# Reading a Helical Interface: A Binder for the Flagellar FliJ Protein

The target is the bacterial flagellar FliJ protein.

Target sequence: MNSILPRHKLTMAFKFQNILNHRKTILDKKYTELSEVQKRVALINLAIFDVQKSLESFKKSYSAQVAGISDIYGYNTLETGYKSLQYKLNELLAEQESAERELEIKKKSVIEAKIEYEKINKLREKHLAIDKINELKREEAVTSDFASNRFINQ

Starting binder, the first template: SKEETLRRLRRQYRITKRLAEKTDRELKEEQASADADQDRIAELQATLKAYRLKAMELVIAISEVEAQ

Predicted complex (target, then binder):
Amino acid sequence: MNSILPRHKLTMAFKFQNILNHRKTILDKKYTELSEVQKRVALINLAIFDVQKSLESFKKSYSAQVAGISDIYGYNTLETGYKSLQYKLNELLAEQESAERELEIKKKSVIEAKIEYEKINKLREKHLAIDKINELKREEAVTSDFASNRFINQ
Amino acid sequence: SKEETLRRLRRQYRITKRLAEKTDRELKEEQASADADQDRIAELQATLKAYRLKAMELVIAISEVEAQ
């Protein structure tokens, strides 16, 4: 097979390549945005887990802690500490809800960008398939002309 | 309902806190008395700890209902 010309130069330029490249860039950006929100959700979930562990530990130990307290200030500190943990948990749960809503928005944005990319990419796949067929037809015509010329000129 | 449960628990908490404060005052007065009754002091100390424990139980219960 003759390889004088690179094979990619034997195909016609895809008419919508610039649009395809642009849609790929958009899709990649949406994947990055999704990944960032996924990381945020994971960090919030870890913080929730840590606070929940602290609350469960307190529930197992508060009777002994109350029994060891000798004055009102010690008791108020214990009560305030528990309330502070519970407030923090409620804050994190609200942040989790907000982050999960953003996660769903970003998932939808990725799906939409992927659909738009694939619409053009399927045209590119057809273009490549047609170019391959036309290349084979041209090679067949050249081979047939060569065989015919040899026969006729003998 | 959740709202009715919270109102009941919060009322119990306020009452328990007032009883603990009253018991604490009675304990301090008895301890400062020239003729302090050691049996009464022990009883007030036990009562105070029971009220404080109940108050903490109510704080936890209120928090759990609020989280539902």

Structures and effects alike are computed, not measured: each effect comes from comparing a structure prediction model's scores for the interfaces.

## 1. Leucine in place of Met56

The first design puts leucine in place of Met56, on the binder's second helix. The result is a predicted loss, and the template stays unchanged. In the template, Met56 packs against the target's Phe58, Tyr62, Tyr75, Leu78 and Glu79, while its backbone hydrogen-bonds to Tyr75. Leu56 cannot be placed with confidence, so its contacts are unknown. Both side chains are hydrophobic, so lost hydrophobicity is not an obvious reason, and the contacts leave the result unexplained.

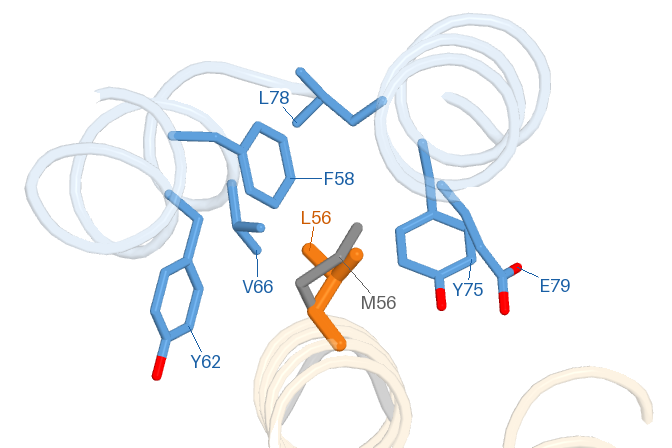
Leucine in place of Met56, with the old side chain in gray, the new one in orange and target residues Phe58, Tyr62, Val66, Tyr75, Leu78 and Glu79 in blue. Dashes in these pictures mark polar contacts in a single prediction; some don't hold up in repeat predictions, and the text doesn't count them.

## 2. Tyrosine in place of Leu53

This design has tyrosine in place of Leu53, also on helix 2. Predicted affinity is much lower, and the mutation is not kept. Leu53 rests against the target's Tyr62 and Ser63, a small contact made by a compact, nonpolar side chain. The model gives no reliable position for Tyr53. Tyrosine is larger and carries a polar hydroxyl, so it may simply suit this spot poorly.

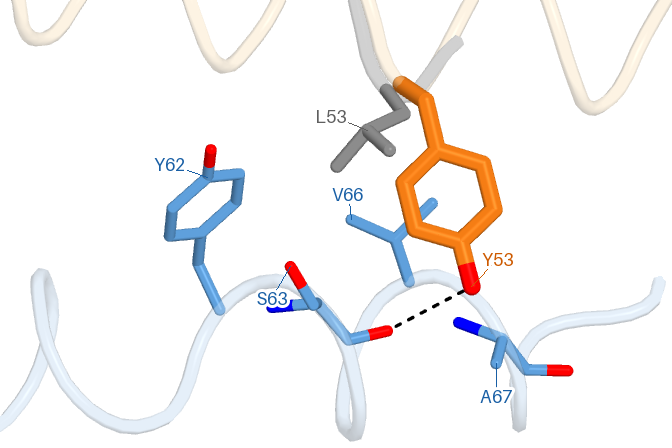
Tyrosine in place of Leu53, near target residues Tyr62, Ser63, Val66 and Ala67.

## 3. Tyrosine in place of Arg52, threonine in place of Ile60, valine in place of Ser63

Three helix 2 mutations arrive together here, and together they bring a predicted loss. The template is retained. Arg52 had covered the target's Ile72 and Tyr75; Tyr52 keeps only Tyr75. Ile60 had packed against Phe58, Lys59, Tyr62 and Tyr82, whereas Thr60 has just a hydrogen bond to Tyr82. Val63 exchanges Ser63's contact with Tyr82 for one with Asn90 and keeps Gln86.

The binder also shifts on the target. Glu21 and Asp24, on helix 1, gain contacts with Ile72, but Met56 loses its contacts with Tyr75. Replacing Ile60 with a smaller, more polar residue may contribute to the loss, though the three effects cannot be separated.

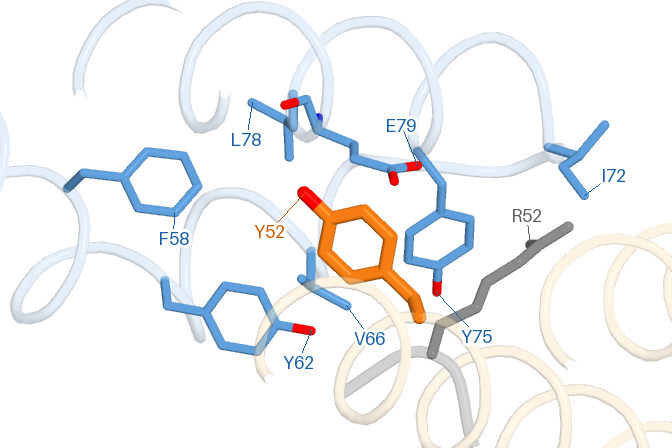
Tyrosine in place of Arg52, with target residues Phe58, Tyr62, Val66, Ile72, Tyr75, Leu78 and Glu79.

## 4. Tyrosine in place of Glu64

With tyrosine in place of Glu64, near the end of helix 2, the model again predicts a loss, so Glu64 stays in the template. It forms a salt bridge with the target's Lys59. Tyr64 has no charge to offer that lysine and settles into no lasting contact with the target. The missing charge pairing is a likely reason for the lower prediction.

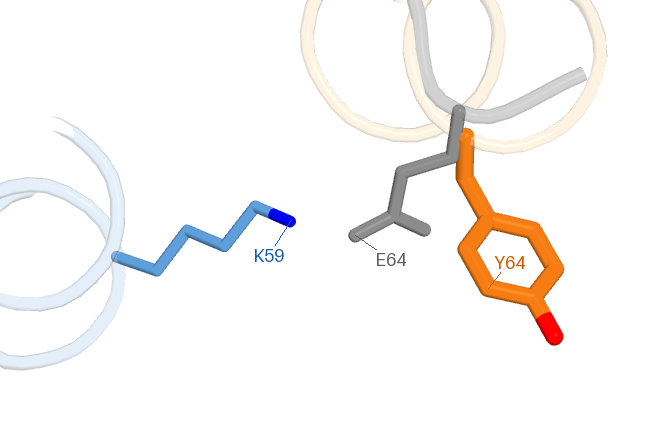
Tyrosine in place of Glu64, near target residue Lys59.

## 5. Leucine in place of Ala55, phenylalanine in place of Ile60, threonine in place of Ser63

This design combines three helix 2 mutations: leucine for Ala55, phenylalanine for Ile60 and threonine for Ser63. It shows a plain predicted gain, and all three enter the template.

Ala55 had hardly reached the target's Tyr75, but Leu55 packs against it. Phe60 covers the same four residues as Ile60 did: Phe58, Lys59, Tyr62 and Tyr82. Thr63 keeps Gln86 but gives up Tyr82. Elsewhere, Lys49 reaches Ala67, Leu53 reaches Val66, and the Arg52 side chain hydrogen-bonds to the backbone of Asp71.

There are costs too. Lys17 loses its salt bridge with Glu79, Glu64 loses its own with Lys59, and Met56 no longer touches Leu78. Added hydrophobic surface may outweigh these losses, but no single mutation can claim the gain.

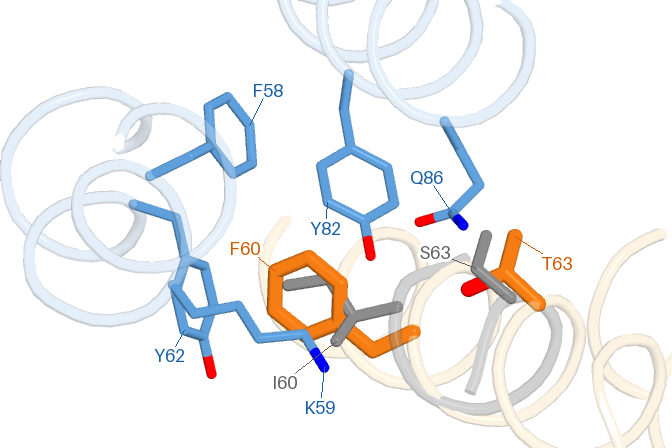
Phenylalanine in place of Ile60 and threonine in place of Ser63, with target residues Phe58, Lys59, Tyr62, Tyr82 and Gln86.

## 6. Tyrosine in place of Lys17, histidine in place of Arg52, leucine in place of Glu57

One mutation on helix 1, at Lys17, joins two on helix 2, at Arg52 and Glu57. The predicted loss is large, and none is carried forward. In the template, Lys17 lies only loosely near the target's Asn76 and Glu79. Arg52 packs against Tyr75 and hydrogen-bonds to the backbone of Asp71, while Glu57 packs against Tyr62 and hydrogen-bonds to it.

None of the three new side chains has a dependable predicted position. Leucine cannot form a side-chain hydrogen bond as Glu57 does, which may be part of the problem, but the design does not show which mutation matters most.

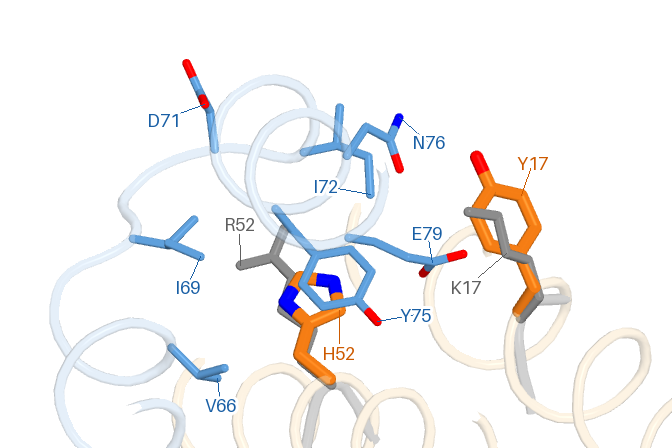
Histidine in place of Arg52 and tyrosine in place of Lys17, laid onto the template's pose, with target residues Val66, Ile69, Asp71, Ile72, Tyr75, Asn76 and Glu79.

## 7. Asparagine in place of Tyr13

Asparagine in place of Tyr13, on helix 1, lowers predicted affinity, and the template keeps its tyrosine. Tyr13 both packs against the target's Glu79 and hydrogen-bonds to it. Asn13 is polar as well, yet it holds no stable contact. Its shorter side chain, without an aromatic ring, probably offers too little to replace tyrosine here.

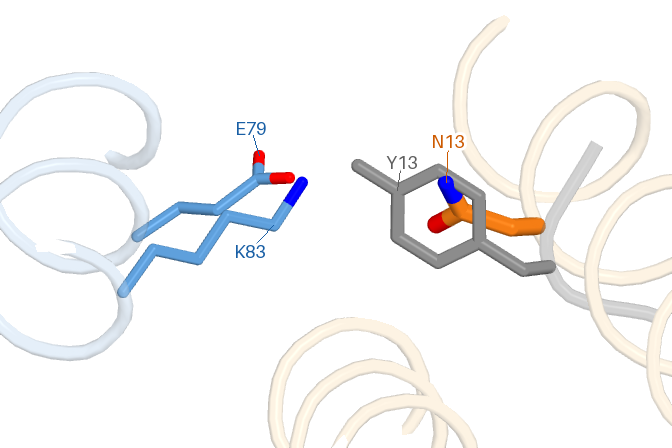
Asparagine in place of Tyr13, near target residues Glu79 and Lys83.

## 8. Asparagine in place of Tyr13, leucine in place of Glu57, valine in place of Thr63

Here asparagine again replaces Tyr13, now alongside leucine for Glu57 and valine for Thr63. The predicted loss is large, and the template does not change. At stake are Tyr13's contacts with the target's Glu79, Glu57's packing and hydrogen bond with Tyr62, and Thr63's packing against Gln86. The new side chains have no trustworthy placement.

Asparagine at position 13 is unfavorable by itself, and the outcome is worse with the other two added. Loss of the Glu57 hydrogen bond is a plausible contributor, but the separate shares of Leu57 and Val63 remain unknown.

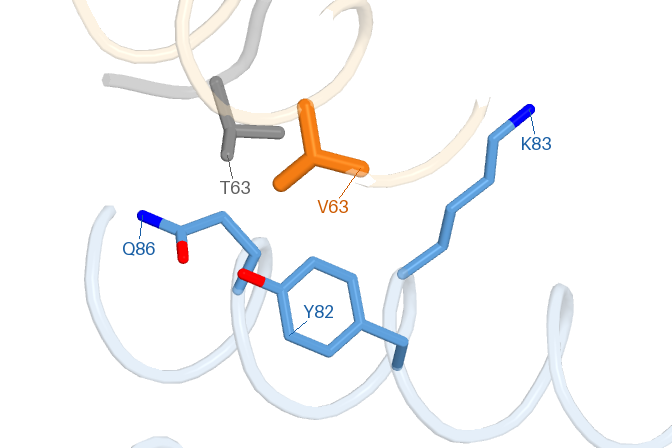
Valine in place of Thr63, near target residues Tyr82, Lys83 and Gln86.

## 9. Isoleucine in place of Phe60

This design returns isoleucine to position 60 in place of Phe60, leaving the rest of the template alone. A predicted loss follows, and phenylalanine stays. Phe60 touches the target's Phe58, Lys59, Tyr62 and Tyr82; Ile60 keeps only the two tyrosines.

Some contacts return: Thr63 packs against Tyr82, and Glu64 regains its salt bridge with Lys59. Glu57, however, loses its hydrogen bond to Tyr62. The broad aromatic ring of phenylalanine seems better suited to this largely aromatic patch.

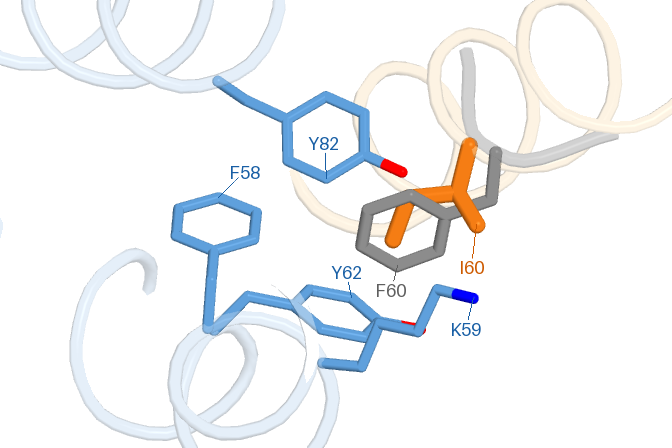
Isoleucine in place of Phe60, with target residues Phe58, Lys59, Tyr62 and Tyr82.

## 10. Leucine in place of Phe60

Leucine in place of Phe60 fares badly, with a large predicted loss, and is not adopted. The position faces the same four target residues: Phe58, Lys59, Tyr62 and Tyr82. Leu60 has no clear predicted pose, so its contacts cannot be compared. Leucine is hydrophobic but smaller and not aromatic, which suggests that hydrophobicity alone is not enough here.

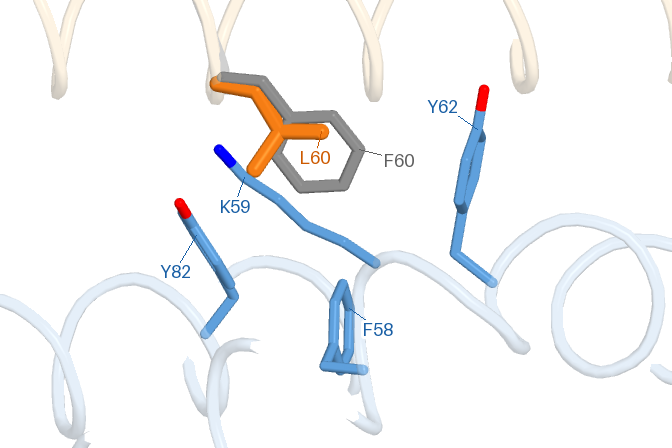
Leucine in place of Phe60, laid onto the template's pose, with target residues Phe58, Lys59, Tyr62 and Tyr82.

## 11. Tryptophan in place of Met56

Tryptophan in place of Met56 brings another large predicted loss, and methionine remains. In the current template, Met56 packs against the target's Phe58, Tyr62, Tyr75, Glu79 and Tyr82. The model cannot settle Trp56 among them. Methionine is slimmer and more flexible, so tryptophan's bulk may be too much for a position already surrounded by large side chains.

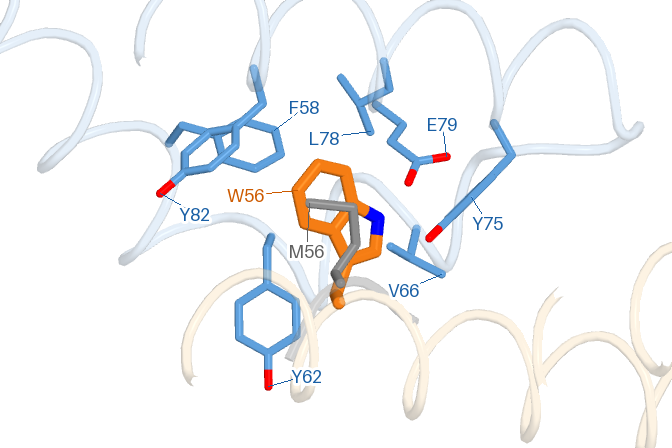
Tryptophan in place of Met56, with target residues Phe58, Tyr62, Val66, Tyr75, Leu78, Glu79 and Tyr82.

## 12. Glutamate in place of Val59

For glutamate in place of Val59, on helix 2, predicted affinity falls sharply; valine is kept. Val59 packs against the target's Glu79, Tyr82 and Lys83. Glu59 has no well-defined position. It would bring a negative charge to a spot that holds a small nonpolar side chain and lies beside the negative Glu79. That is a likely source of trouble, even with Lys83 nearby.

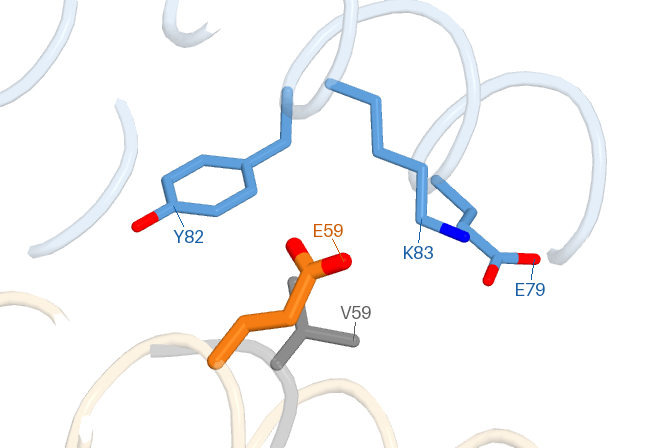
Glutamate in place of Val59, near target residues Glu79, Tyr82 and Lys83.

## 13. Phenylalanine in place of Lys28, valine in place of Lys49, isoleucine in place of Phe60

This design changes Lys28 on helix 1 to phenylalanine and, on helix 2, Lys49 to valine and Phe60 to isoleucine. The model predicts a large loss, and the template stands. Lys28 only grazes the target's Ile72, Lys49 packs against Ala67, and Phe60 spans Phe58, Lys59, Tyr62 and Tyr82.

No new side chain is placed reliably. Isoleucine at position 60 is already unfavorable alone in this template, probably because it covers less surface than phenylalanine. The drop is larger here, but how Phe28 and Val49 share the remainder is unclear.

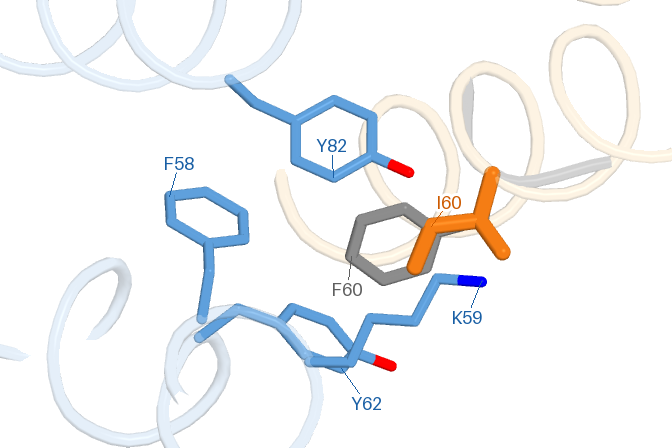
Isoleucine in place of Phe60, laid onto the template's pose, with target residues Phe58, Lys59, Tyr62 and Tyr82.

## 14. Leucine in place of Met56

Leucine in place of Met56 is tried again, now with Leu55, Phe60 and Thr63 in the template. This time there is a predicted gain, and Leu56 is carried forward. It packs against the target's Phe58, Tyr62, Tyr75 and Glu79, giving up only Met56's contact with Tyr82. Arg52 also loses its hydrogen bond to the backbone of Asp71.

The contact list therefore gets shorter while the prediction improves, and the contacts do not explain why. The same mutation was unfavorable in the starting design, so its effect appears to depend on the surrounding residues.

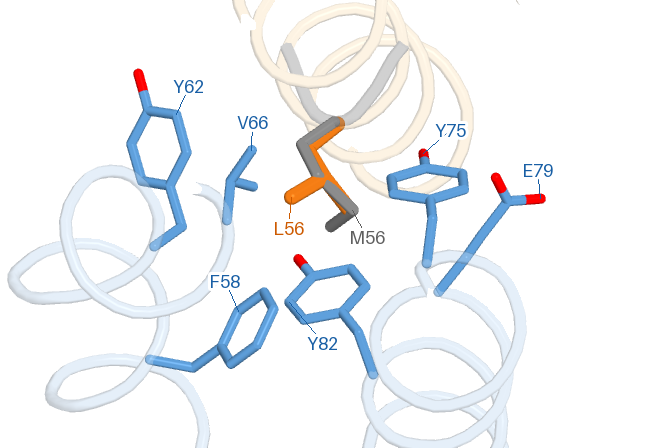
Leucine in place of Met56, with target residues Phe58, Tyr62, Val66, Tyr75, Glu79 and Tyr82.

## 15. Phenylalanine in place of Arg52

Phenylalanine in place of Arg52 yields a further predicted gain and joins the template. Arg52 packs only against the target's Tyr75. Phe52 keeps that contact and adds Val66, Ile69, Asp71 and Ile72. On helix 1, Glu21 now packs against Ile72, and Asp24 packs against Asp71 while its side chain hydrogen-bonds to the backbone of Ile72. Leu56 loses Glu79.

The likely reason is that a large nonpolar ring suits the hydrophobic surface offered by Val66, Ile69 and Ile72 better than a charged arginine.

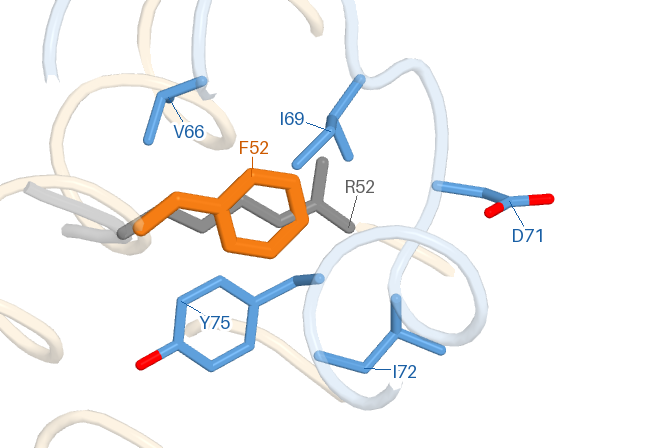
Phenylalanine in place of Arg52, with target residues Val66, Ile69, Asp71, Ile72 and Tyr75.

## 16. Glutamate in place of Asp24

Glutamate in place of Asp24 leaves predicted affinity essentially unchanged, and the template keeps aspartate. Both residues pack against the target's Asp71 and Ile72, and both hydrogen-bond to the backbone of Ile72. Both are also acidic, so each places a negative charge near Asp71. With chemistry and contacts so alike, a neutral result is unsurprising.

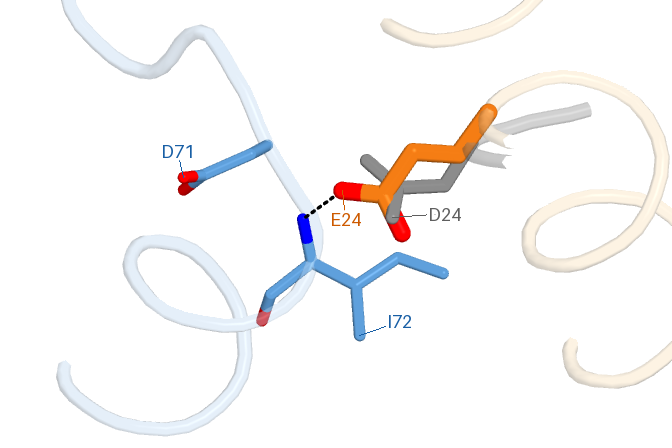
Glutamate in place of Asp24, near target residues Asp71 and Ile72.

## 17. Tyrosine in place of Lys28

Tyrosine in place of Lys28 makes no appreciable difference to the prediction, and lysine is retained. Lys28 now forms a salt bridge with the target's Asp71, whereas Tyr28 finds no lasting contact. Losing an opposite-charge pairing might be expected to hurt, so this one probably contributes little to the predicted interface.

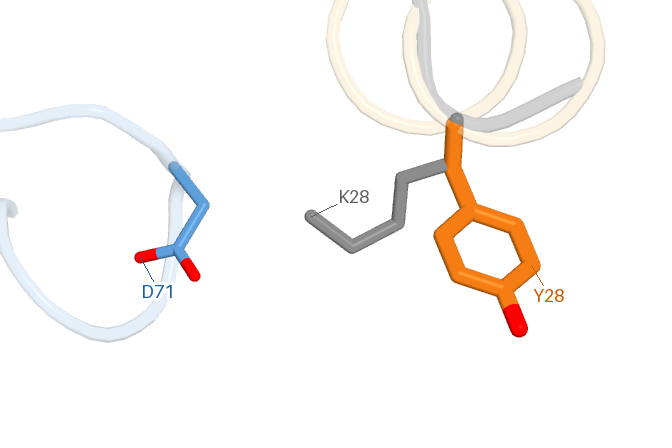
Tyrosine in place of Lys28, near target residue Asp71.

## The best design

The best design is the template left by the phenylalanine mutation at position 52. It differs from the start by Phe52, Leu55, Leu56, Phe60 and Thr63, and its predicted gain over the start is large.

Final sequence: SKEETLRRLRRQYRITKRLAEKTDRELKEEQASADADQDRIAELQATLKAYFLKLLELVFAITEVEAQ

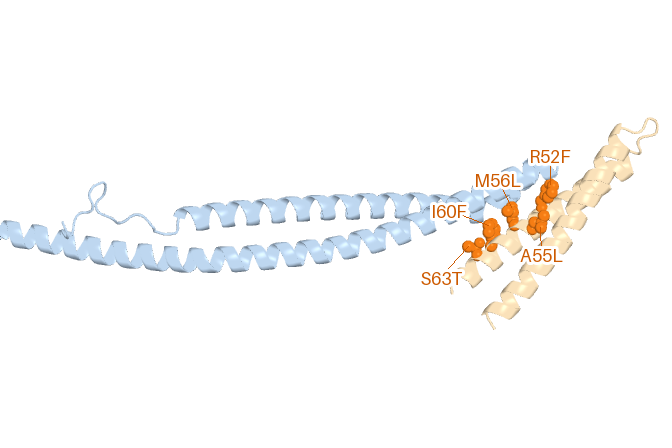
The whole final complex, with the target in pale blue, the binder in pale orange and the side chains that differ from the start as orange spheres.

## What this target wants from a binder

The predictions favor a mostly hydrophobic face on helix 2, with polar contacts from helix 1 at its edge. Position 60 wants phenylalanine against the target's Phe58, Lys59, Tyr62 and Tyr82; isoleucine and leucine are both weaker substitutes in that setting. Position 52 favors phenylalanine over arginine, covering Val66, Ile69, Ile72 and Tyr75. Tyrosine and histidine there appeared only in unfavorable combinations, so neither is judged alone.

Leucine is favored at position 53, where tyrosine is costly. Position 56 accepts leucine once its neighbors suit it, but not tryptophan. Position 59 should stay small and nonpolar, without glutamate's negative charge. Leu55 and Thr63 belong to a favorable combination, but their individual value is unproven.

At the edge, Tyr13 is worth keeping for its contacts with Glu79. Glu57 is a sensible choice for its hydrogen bond to Tyr62, though its replacement was never tested alone. Positions 24 and 28 look more tolerant: aspartate and glutamate are equivalent at the first, and lysine and tyrosine at the second. Above all, the predictions favor filling the hydrophobic patches with side chains of the right size, and rechecking a mutation when its neighbors change.